# Side-chain swaps in a minibinder against lipoprotein LpqN

The target was lipoprotein LpqN from Nocardiaceae.

Target sequence: MGAAASVARGSRRHGAPDPSTPAISLVAAAVSAACTGTRRAAVTLGDHAGGRGGRGALQDFLDGKGLRCSPCSAGDPGVPAVTVPVLPGWTRLASESFPGAWLVLTAPDAQSNVFTANAVVLHGELSERAGVDDLLDAARRSSTLLPEWREDEVSFADFHGQRSLFVSGVSTVGDSTFAVTSRFVVVERSRRQYLTQLTVTTFAERSEALATDVMVINSALDIQV

Starting binder sequence: VRRKMEFEAGDGIEVKLDLKIYKNDDGRQVHDVRIRKRDPDGEEQELRFRFVKDPDDPNVVRLKSAKRPPGKPYRLFARLKGKHQRLEN

Here is the predicted structure of the unmutated complex.
């Protein structure tokens, strides 16, 4: 609590969850909640970044182009379905908990009132087509805004035949270090363009134990085009 | 539908992932995941997971069965590296 205690008591700015709500990943802040479309969801998913400023490079890119990325709902006609595997120990949270997210999975590794390992999928439609290279470059720049970010890997290789960006690294917030992977996929369907983001976040000290889980989730993500 | 990925997981460990998506006899969508790990010493391990689409939650597939080599620990991989991901062929 330290110096943050006087600020945290009545003025916690970054949308820390209620004590009864599982804490959710720092990573939404790093990759921007551009595709959530709601400020509440963006604040909840992004505010654990610890004061880097509110907006990511991806959101800035979209704003500069006059573009919006609006979150999709599973029932919307024509929206490519996005599915993820649920492994033992993982649970899907109710959609109401994170209304801008396509889905959220959690896997408590060690009980914590503040953080639970999680996978967050954002799936949004662009208001107009964006340049894919520029879009993915902005997404990568957003990931560098995580607190004390150390980038381990970056790949622009296609994912299942779609243009993609994969980023992995480590972020440190206070005394906690988190291993983070983010997969961005640009999807075209019926002349519409979508951006899918999968972010998996774990305590860094648990990353070896969860490495297979993270790999399966990232690699078996399926976007139905 | 079949998707393949191949990458290095650190320290010379080679990983191949094969994802097959098909419908079973009940008409439910199956995601059949096979992961093969090869150590630099030549030792191979294989995990296989079969997930079935949840009728009540269509955006997830849930585990129905898992296979791994007898007597081997579940920990096959150290960490993801960004070096991959060849396209499905």
């Amino acid at each position: 609590m330290g110096a943050a205690a006087s600020v945290a008591r009545g003025s916690r700015r970054h949308g820390a969850p209620d004590p009864s709500t599982p804490a959710i990943s720092l990573v939404a802040a790093a990759v921007s909640a551009a595709c959530t479309g709601t400020r509440r969801a963006a604040v909840t998913l992004g505010d654990h970044a610890g004061g880097r400023g509110g907006r990511g490079a991806l959101q800035d890119f979209l704003d500069g182009k006059g573009l919006r990325c609006s979150p999709c709902s599973a029932g919307d006609p024509g929206v490519p379905a996005v599915t993820v595997p649920v492994l033992p120990g993982w649970t899907r949270l109710a959609s109401e908990s994170f209304p801008g997210a396509w889905l959220v999975l959690t896997a408590p590794d060690a009980q914590s009132n503040v953080f639970t390992a999680n996978a967050v999928v954002l799936h949004g439609e662009l208001s107009e087509r964006a340049g894919v290279d520029d879009l993915l470059d902005a997404a990568r720049r957003s990931s560098t805004l995580l607190p004390e970010w150390r980038e381990d890997e970056v790949s622009f290789a296609d994912f299942h035949g779609q243009r993609s960006l994969f980023v992995s690294g480590v972020s440190t917030v206070g005394d906690s270090t988190f291993a983070v992977t983010s997969r961005f996929v640009v999807v075209e369907r019926s002349r519409r363009q979508y951006l899918t983001q999968l972010t998996v976040t774990t305590f860094a000290e648990r990353s070896e134990a969860l490495a297979t889980d993270v790999m399966v989730i990232n690699s078996a993500l399926d976007i139905q085009v | 539908v079949r998707r393949k990925m191949e990458f290095e997981a650190g320290d010379g460990i080679e990983v191949k992932l094969d994802l097959k998506i098909y419908k079973n006899d009940d008409g439910r969508q199956v995601h059949d995941v096979r992961i093969r790990k090869r150590d630099p010493d030549g030792e191979e391990q294989e995990l296989r997971f079969r997930f079935v689409k949840d009728p009540d939650d269509p955006n997830v597939v849930r585990l129905k069965s898992a296979k791994r080599p007898p007597g081997k620990p579940y920990r096959l991989f150290a960490r993801l590296k960004g070096k991959h991901q060849r396209l499905e062929n």

All structures and binding outcomes described here came from computation, not from measurement.

1. The first round made two loop swaps in the binder, D57K and R75I. D57 had formed a salt bridge with target R92, while R75 had only grazed target E208. The predicted change in binding was a large decrease, and the starting design remained the parent sequence. The variant had no reliable bound pose. Lysine facing arginine would turn attraction into repulsion, although R75I may also have contributed.

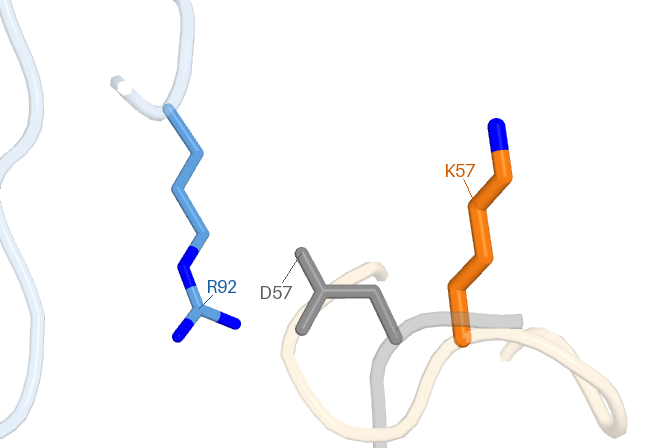
D57K near target R92, with the variant laid onto the earlier pose, the old side chain in gray, the new one in orange and the target residue in blue. Only one of the repeated predictions is pictured each time, with dashes for its possible hydrogen bonds; only those that persist from model to model count as bonds in the text.

2. F49L shortened a side chain on binder strand 4 that had rested against target L87 and V216. Modelled target engagement was greatly improved, and this variant became the parent sequence. L49 kept only the V216 contact, and the binder shifted. Its Y74 now hydrogen-bonded to target D213, and its R75 reached both D213 and the target backbone at P88, although its M5 left target F159. The smaller side chain probably let the binder settle differently.

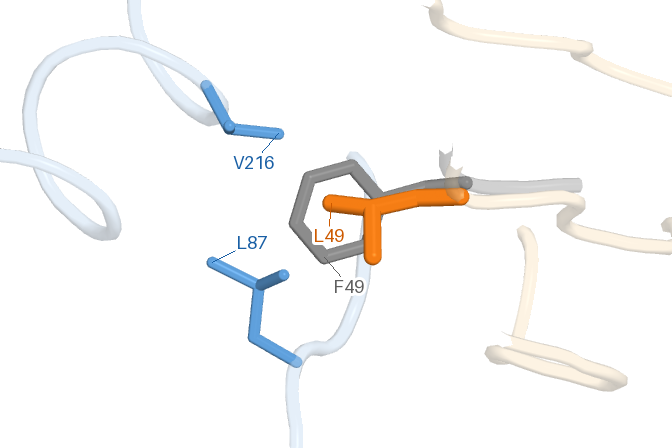
F49L beside target L87 and V216.

3. N59Y and R75V changed two binder loop residues. N59 had hydrogen-bonded to the target backbone at V82 and V84 and leaned on W102, while R75 had bonded to target P88 and D213. After these swaps, predicted affinity was lower, and neither was kept. Y59 added contacts with target A74, G75 and A81 but lost the V82 bond, and V75 found no lasting partner. The pose shifted, and the added contacts apparently did not repay the lost polar ones.

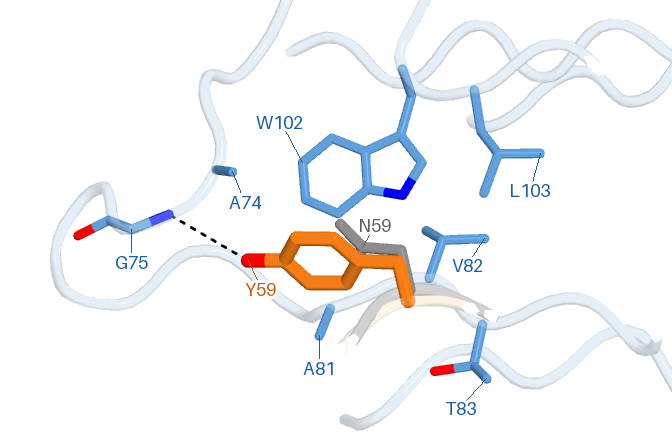
N59Y among target A74, G75, A81, V82 and W102.

4. This round combined V61F and R62N on strand 5 with the loop swaps Y74F and N89D. V61 had paired its backbone with target V84 and V86 and contacted T83 and P85, while R62 had brushed V86. Y74 had engaged target T212 and D213, and N89 target H160 and G161. The computed change in binding was a large decrease, so the parent sequence stood. No dependable pose emerged. Phenylalanine may have crowded the paired strands, but no swap was isolated.

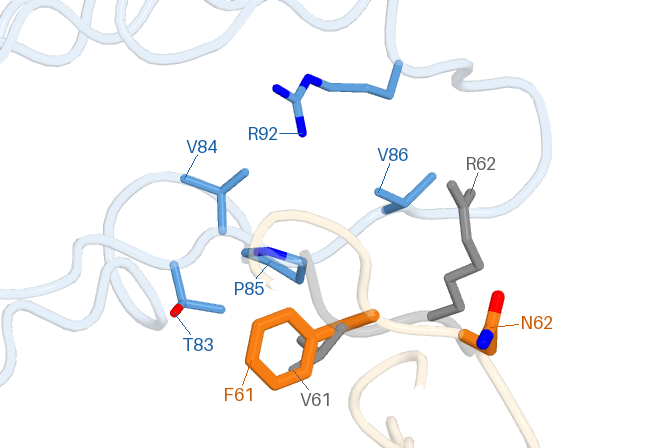
V61F and R62N laid onto the earlier pose, near target T83, V84, P85, V86 and R92.

5. Y74F and N89V removed polar groups from loop residues that had hydrogen-bonded to target D213 and to the backbone of target H160 and G161, respectively. Predicted engagement was reduced relative to the parent sequence, and both swaps were dropped. F74 only skimmed target T212, and V89 made no steady contact. Binder R75 also lost its bonds as the pose moved, so the cost may have spread beyond the swapped positions.

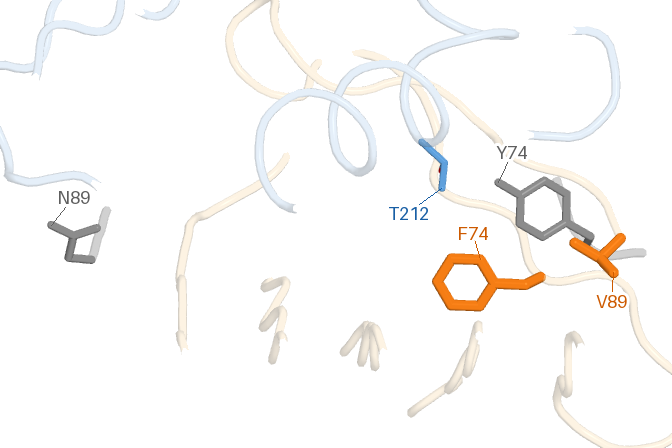
Y74F and N89V with target T212, the old binder laid onto the new pose.

6. V60W on strand 5 came with K83N, Q85I and L87E on strand 6. V60 had sat against target V86, while the others had made only glancing contacts, including target E153, F166 and D158. After these swaps, expected affinity was far lower, and none was retained. The complex could not be modelled with confidence. Tryptophan may have been too bulky beside the paired strands, though the other swaps could share the blame.

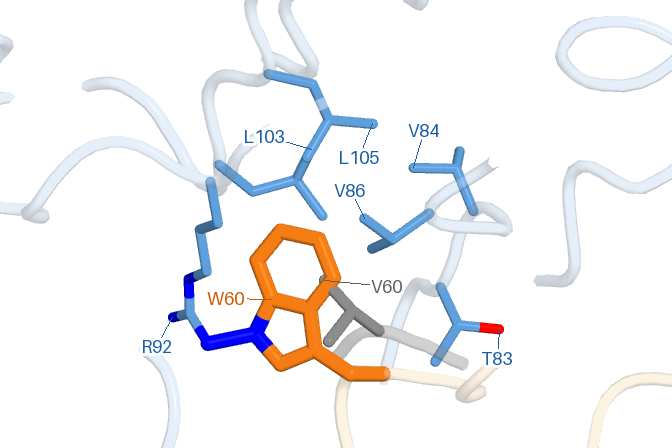
V60W among target T83, V84, V86, R92, L103 and L105.

7. Next came L47Y and L49F on strand 4, L80V in a loop and Q85S on strand 6. L49 had contacted target V216, and L80 target A211 and M215, while L47 and Q85 had scarcely reached the target. Predicted binding showed a large decrease, leaving the parent sequence unchanged. There was no trustworthy pose to inspect. Undoing the swap from round 2 was a likely contributor, and shortening L80 may have weakened the packing around M215.

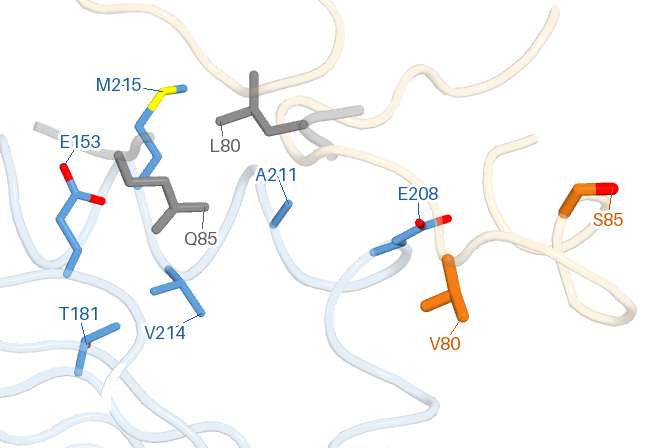
L80V and Q85S laid onto the earlier pose, with target residues including E153, A211 and M215.

8. L19D on strand 2 was paired with Q29N on strand 3. L19 had lain against target A220, and Q29 had lightly touched target D222. Computed engagement was greatly reduced, and the pair was discarded. No convincing bound arrangement was found. Burying a charge in place of leucine is usually costly, which made L19D the likelier cause, though it was not tested alone.

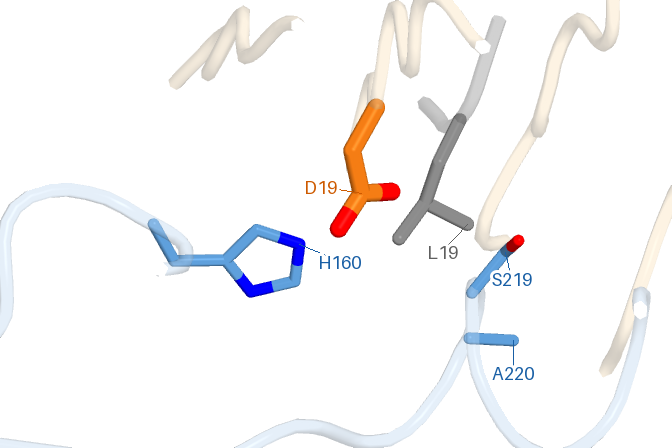
L19D near target H160, S219 and A220.

9. This round made R3Y, R75K, H84S and N89D. On strand 1, R3 had bonded to target H160 and D222, and on strand 6, H84 had grazed target E153. In the loops, R75 had held target P88 and D213, and N89 target H160 and G161. After the swaps, predicted affinity was about the same, and the parent sequence stayed. Y3 still lay against H160 and S84 still grazed E153, but K75 and D89 had no stable partners. New hydrogen bonds from binder Q29 to target D222 and Q224 may have offset the losses.

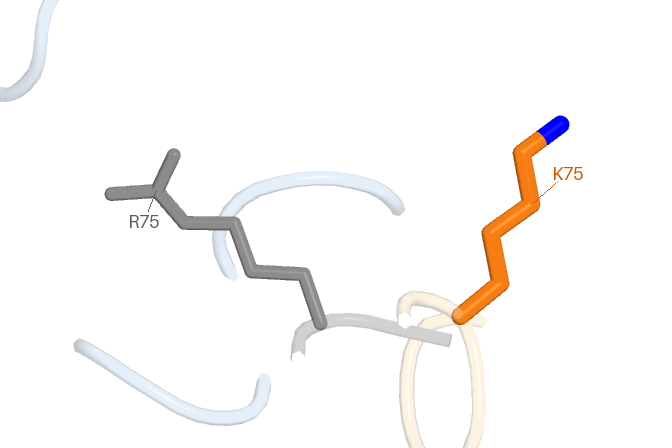
R75K with the old binder laid onto the new pose and no target residue close enough to draw.

10. R3F replaced the strand 1 arginine that had engaged target H160 and D222, and G82L added a side chain at a strand 6 position with no lasting contact. The predicted change in binding was an increase, and both swaps entered the parent sequence. F3 rested on H160 without the salt bridge, while L82 met target F166 and made a backbone hydrogen bond to target E153. Nonpolar packing at either site could have supplied the gain.

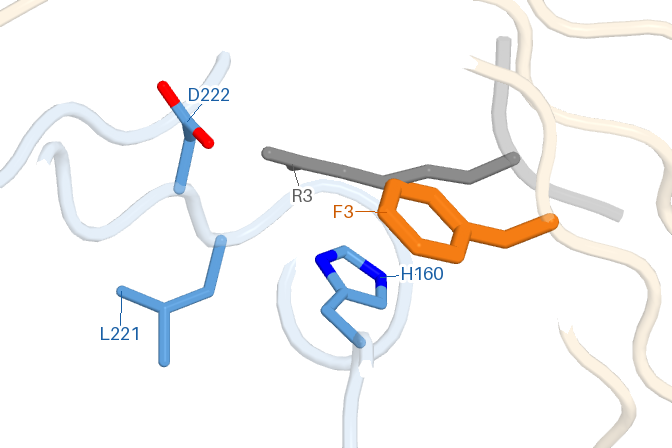
R3F beside target H160, L221 and D222.

11. L87V trimmed a strand 6 residue that had just reached target G161. Modelled engagement was comparable to that of the parent sequence, so the swap was not adopted. V87 settled against target H160, and binder R79 gained a salt bridge with target E208, but these contacts brought no evident benefit.

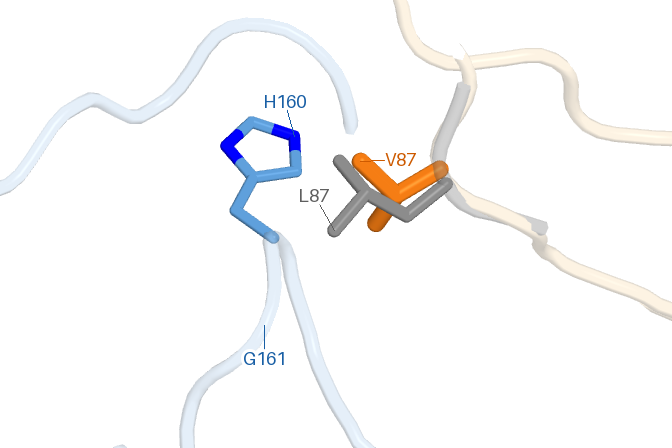
L87V beside target H160 and G161.

12. I35V on strand 3 was combined with the loop swap Y74F. I35 had pressed against target M215, while Y74 by now only brushed target L87 and P88. After the pair, computed affinity was far lower, and neither was kept. V35 still contacted M215, F74 met target T212, and binder L76 moved onto the same helix. However, binder N59 and R75 lost hydrogen bonds to the target backbone. Those losses, or looser packing at M215, may have outweighed the gains.

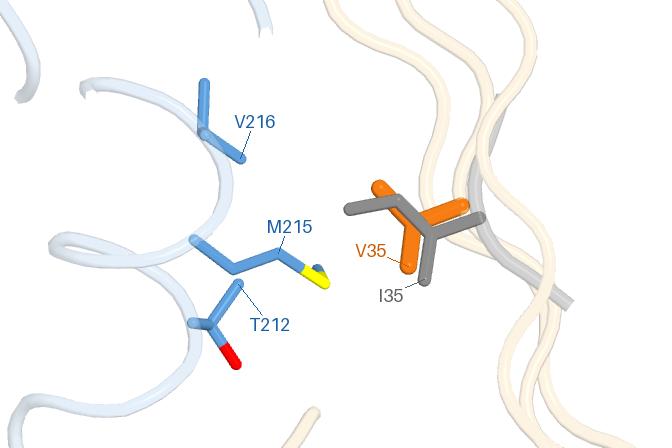
I35V near target T212, M215 and V216.

13. Y74F was then made alone, removing the hydroxyl from the loop residue that had brushed target L87 and P88. The predicted change in binding was a decrease, and the parent sequence was retained. F74 grazed target T212 and binder L76 gained helix contacts, but binder R75 lost its hold on target P88 and D213, a possible cost in this background. The milder drop suggested that I35V had added harm in round 12.

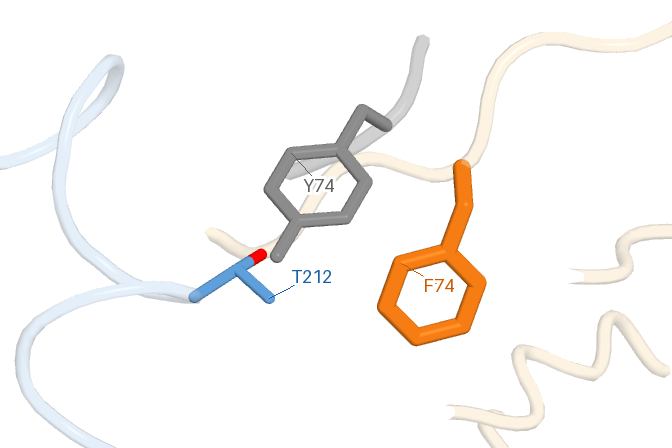
Y74F near target T212, with the old binder laid onto the new pose.

14. F77P put proline into the same loop, where phenylalanine had made slight contact with target E208. Expected engagement was similar to that of the parent sequence, which stayed in place. P77 skimmed target A211, and binder R75 again lost its bonds. Meanwhile, binder L76 met target T212 and M215, and binder A78 met target S207. The loop seemed to have traded contacts of similar worth.

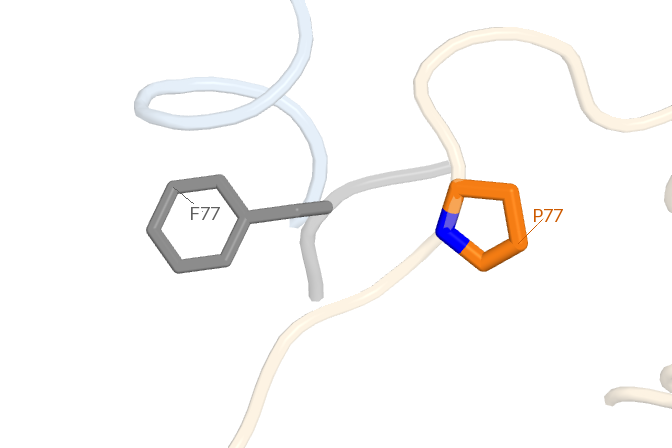
F77P with the old binder laid onto the new pose and no target residue within drawing distance.

15. N59D and L63V changed the loop before strand 5 and the strand itself. N59 had bonded to the backbone of target V82 and V84 and touched W102, while L63 had covered target P88. After these swaps, predicted affinity was far lower, and both were rejected. The pose was too uncertain to interpret. Aspartate lacks asparagine's side-chain hydrogen-bond donor, and valine has less reach than leucine, so either could have loosened the strand pairing.

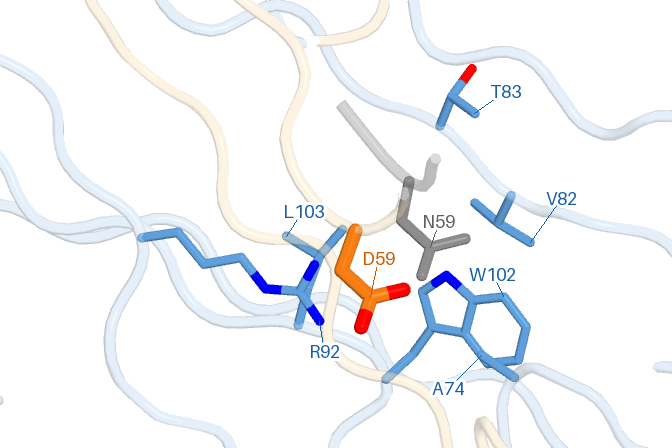
N59D laid onto the earlier pose, among target residues including V82, T83, R92 and W102.

16. G10D added a charge at a binder loop position with no persistent target contact. Computed binding showed essentially no change, and the swap was left out. D10 lay near the like-charged target E208, perhaps with enough surrounding water to soften the repulsion.

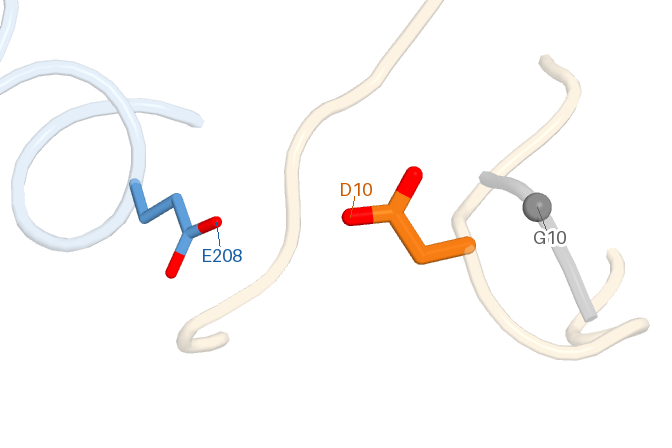
G10D near target E208.

17. V1R on strand 1 joined Y74F, F77P and L87V. V1 had lacked a steady partner, and the others had only light contacts: Y74 with target L87 and P88, F77 with target E208, and binder L87 with target G161. Predicted engagement was greatly improved, and all four swaps entered the parent sequence. R1 formed a salt bridge with target D222, V87 met target H160, and binder L76 lay on target T212 and M215 as binder R75 lost contacts. Singly, the three familiar swaps had been neutral or harmful. The new salt bridge may have helped, or proline may have made the loop more accepting of F74, but V1R was never tested alone.

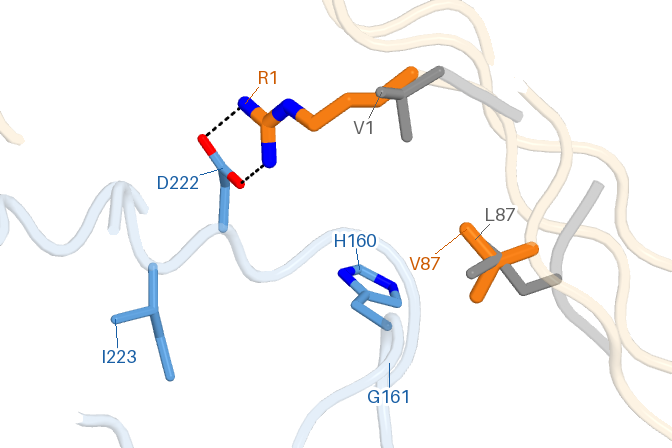
L87V and V1R with target H160, G161, D222 and I223.

18. M5Y placed an aromatic ring on strand 1, where methionine had fitted against target F159 and S219. After the swap, modelled affinity was about the same, and M5 was kept. Y5 only grazed target F159 and H160. Binder F74 gained packing against target T212 while binder V87 lost it against H160, plausibly an even exchange.

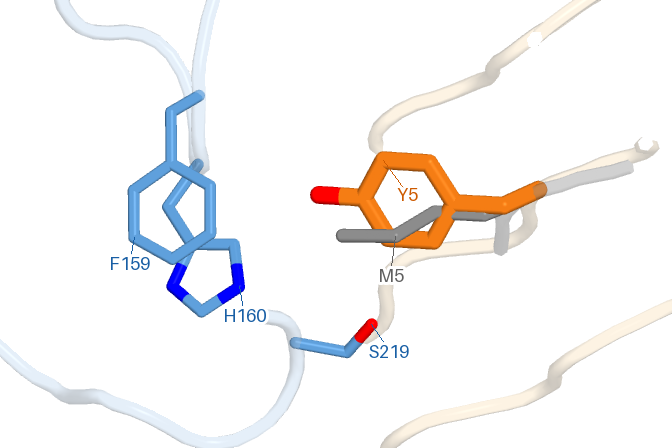
M5Y near target F159, H160 and S219.

The best design overall came from round 17. It carried V1R, R3F, F49L, Y74F, F77P, G82L and L87V, and was predicted to bind far better than the start, with a confidently modelled interface.

Final binder sequence: RRFKMEFEAGDGIEVKLDLKIYKNDDGRQVHDVRIRKRDPDGEEQELRLRFVKDPDDPNVVRLKSAKRPPGKPFRLPARLKLKHQRVEN

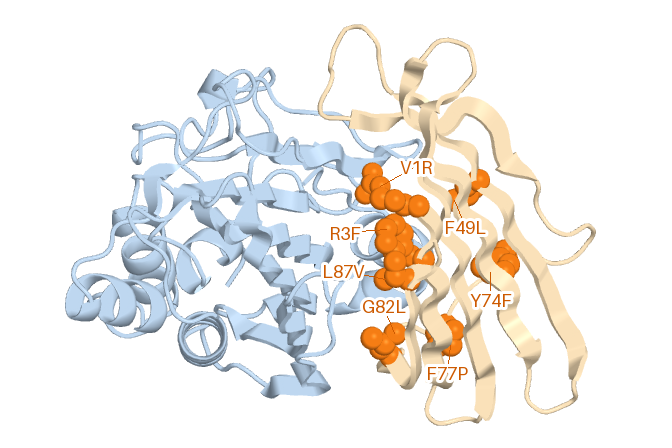
The whole final complex, with the target in pale blue, the binder in pale orange and side chains that differ from the start as orange spheres.

The predictions favored a binder whose strand 5 and preceding loop paired with the target backbone at V84 and V86. That segment kept an acidic D57 facing target R92, an amide at N59, compact valines at 60 and 61, and leucine at 63. Variants that reversed the charge, replaced the amide or resized these side chains all fared worse, though each carried several swaps.

They also favored a nonpolar face against the target helix from T212 to A220, supplied by binder M5, F7, V15, L17, L19, I35, F51, L76 and L80 and centred on target M215. Leucine over phenylalanine at binder position 49 was the clearest single gain. A charge at 19 and shorter side chains at 35 or 80 appeared only in much poorer variants and looked best avoided.

At the edges, the favored combination placed binder R1 by target D222 and nonpolar F3 and V87 against target H160, together with L82, F74 and P77. The models supported these as a set: Y74F was unfavorable alone, and an added contact did not by itself mean stronger predicted binding.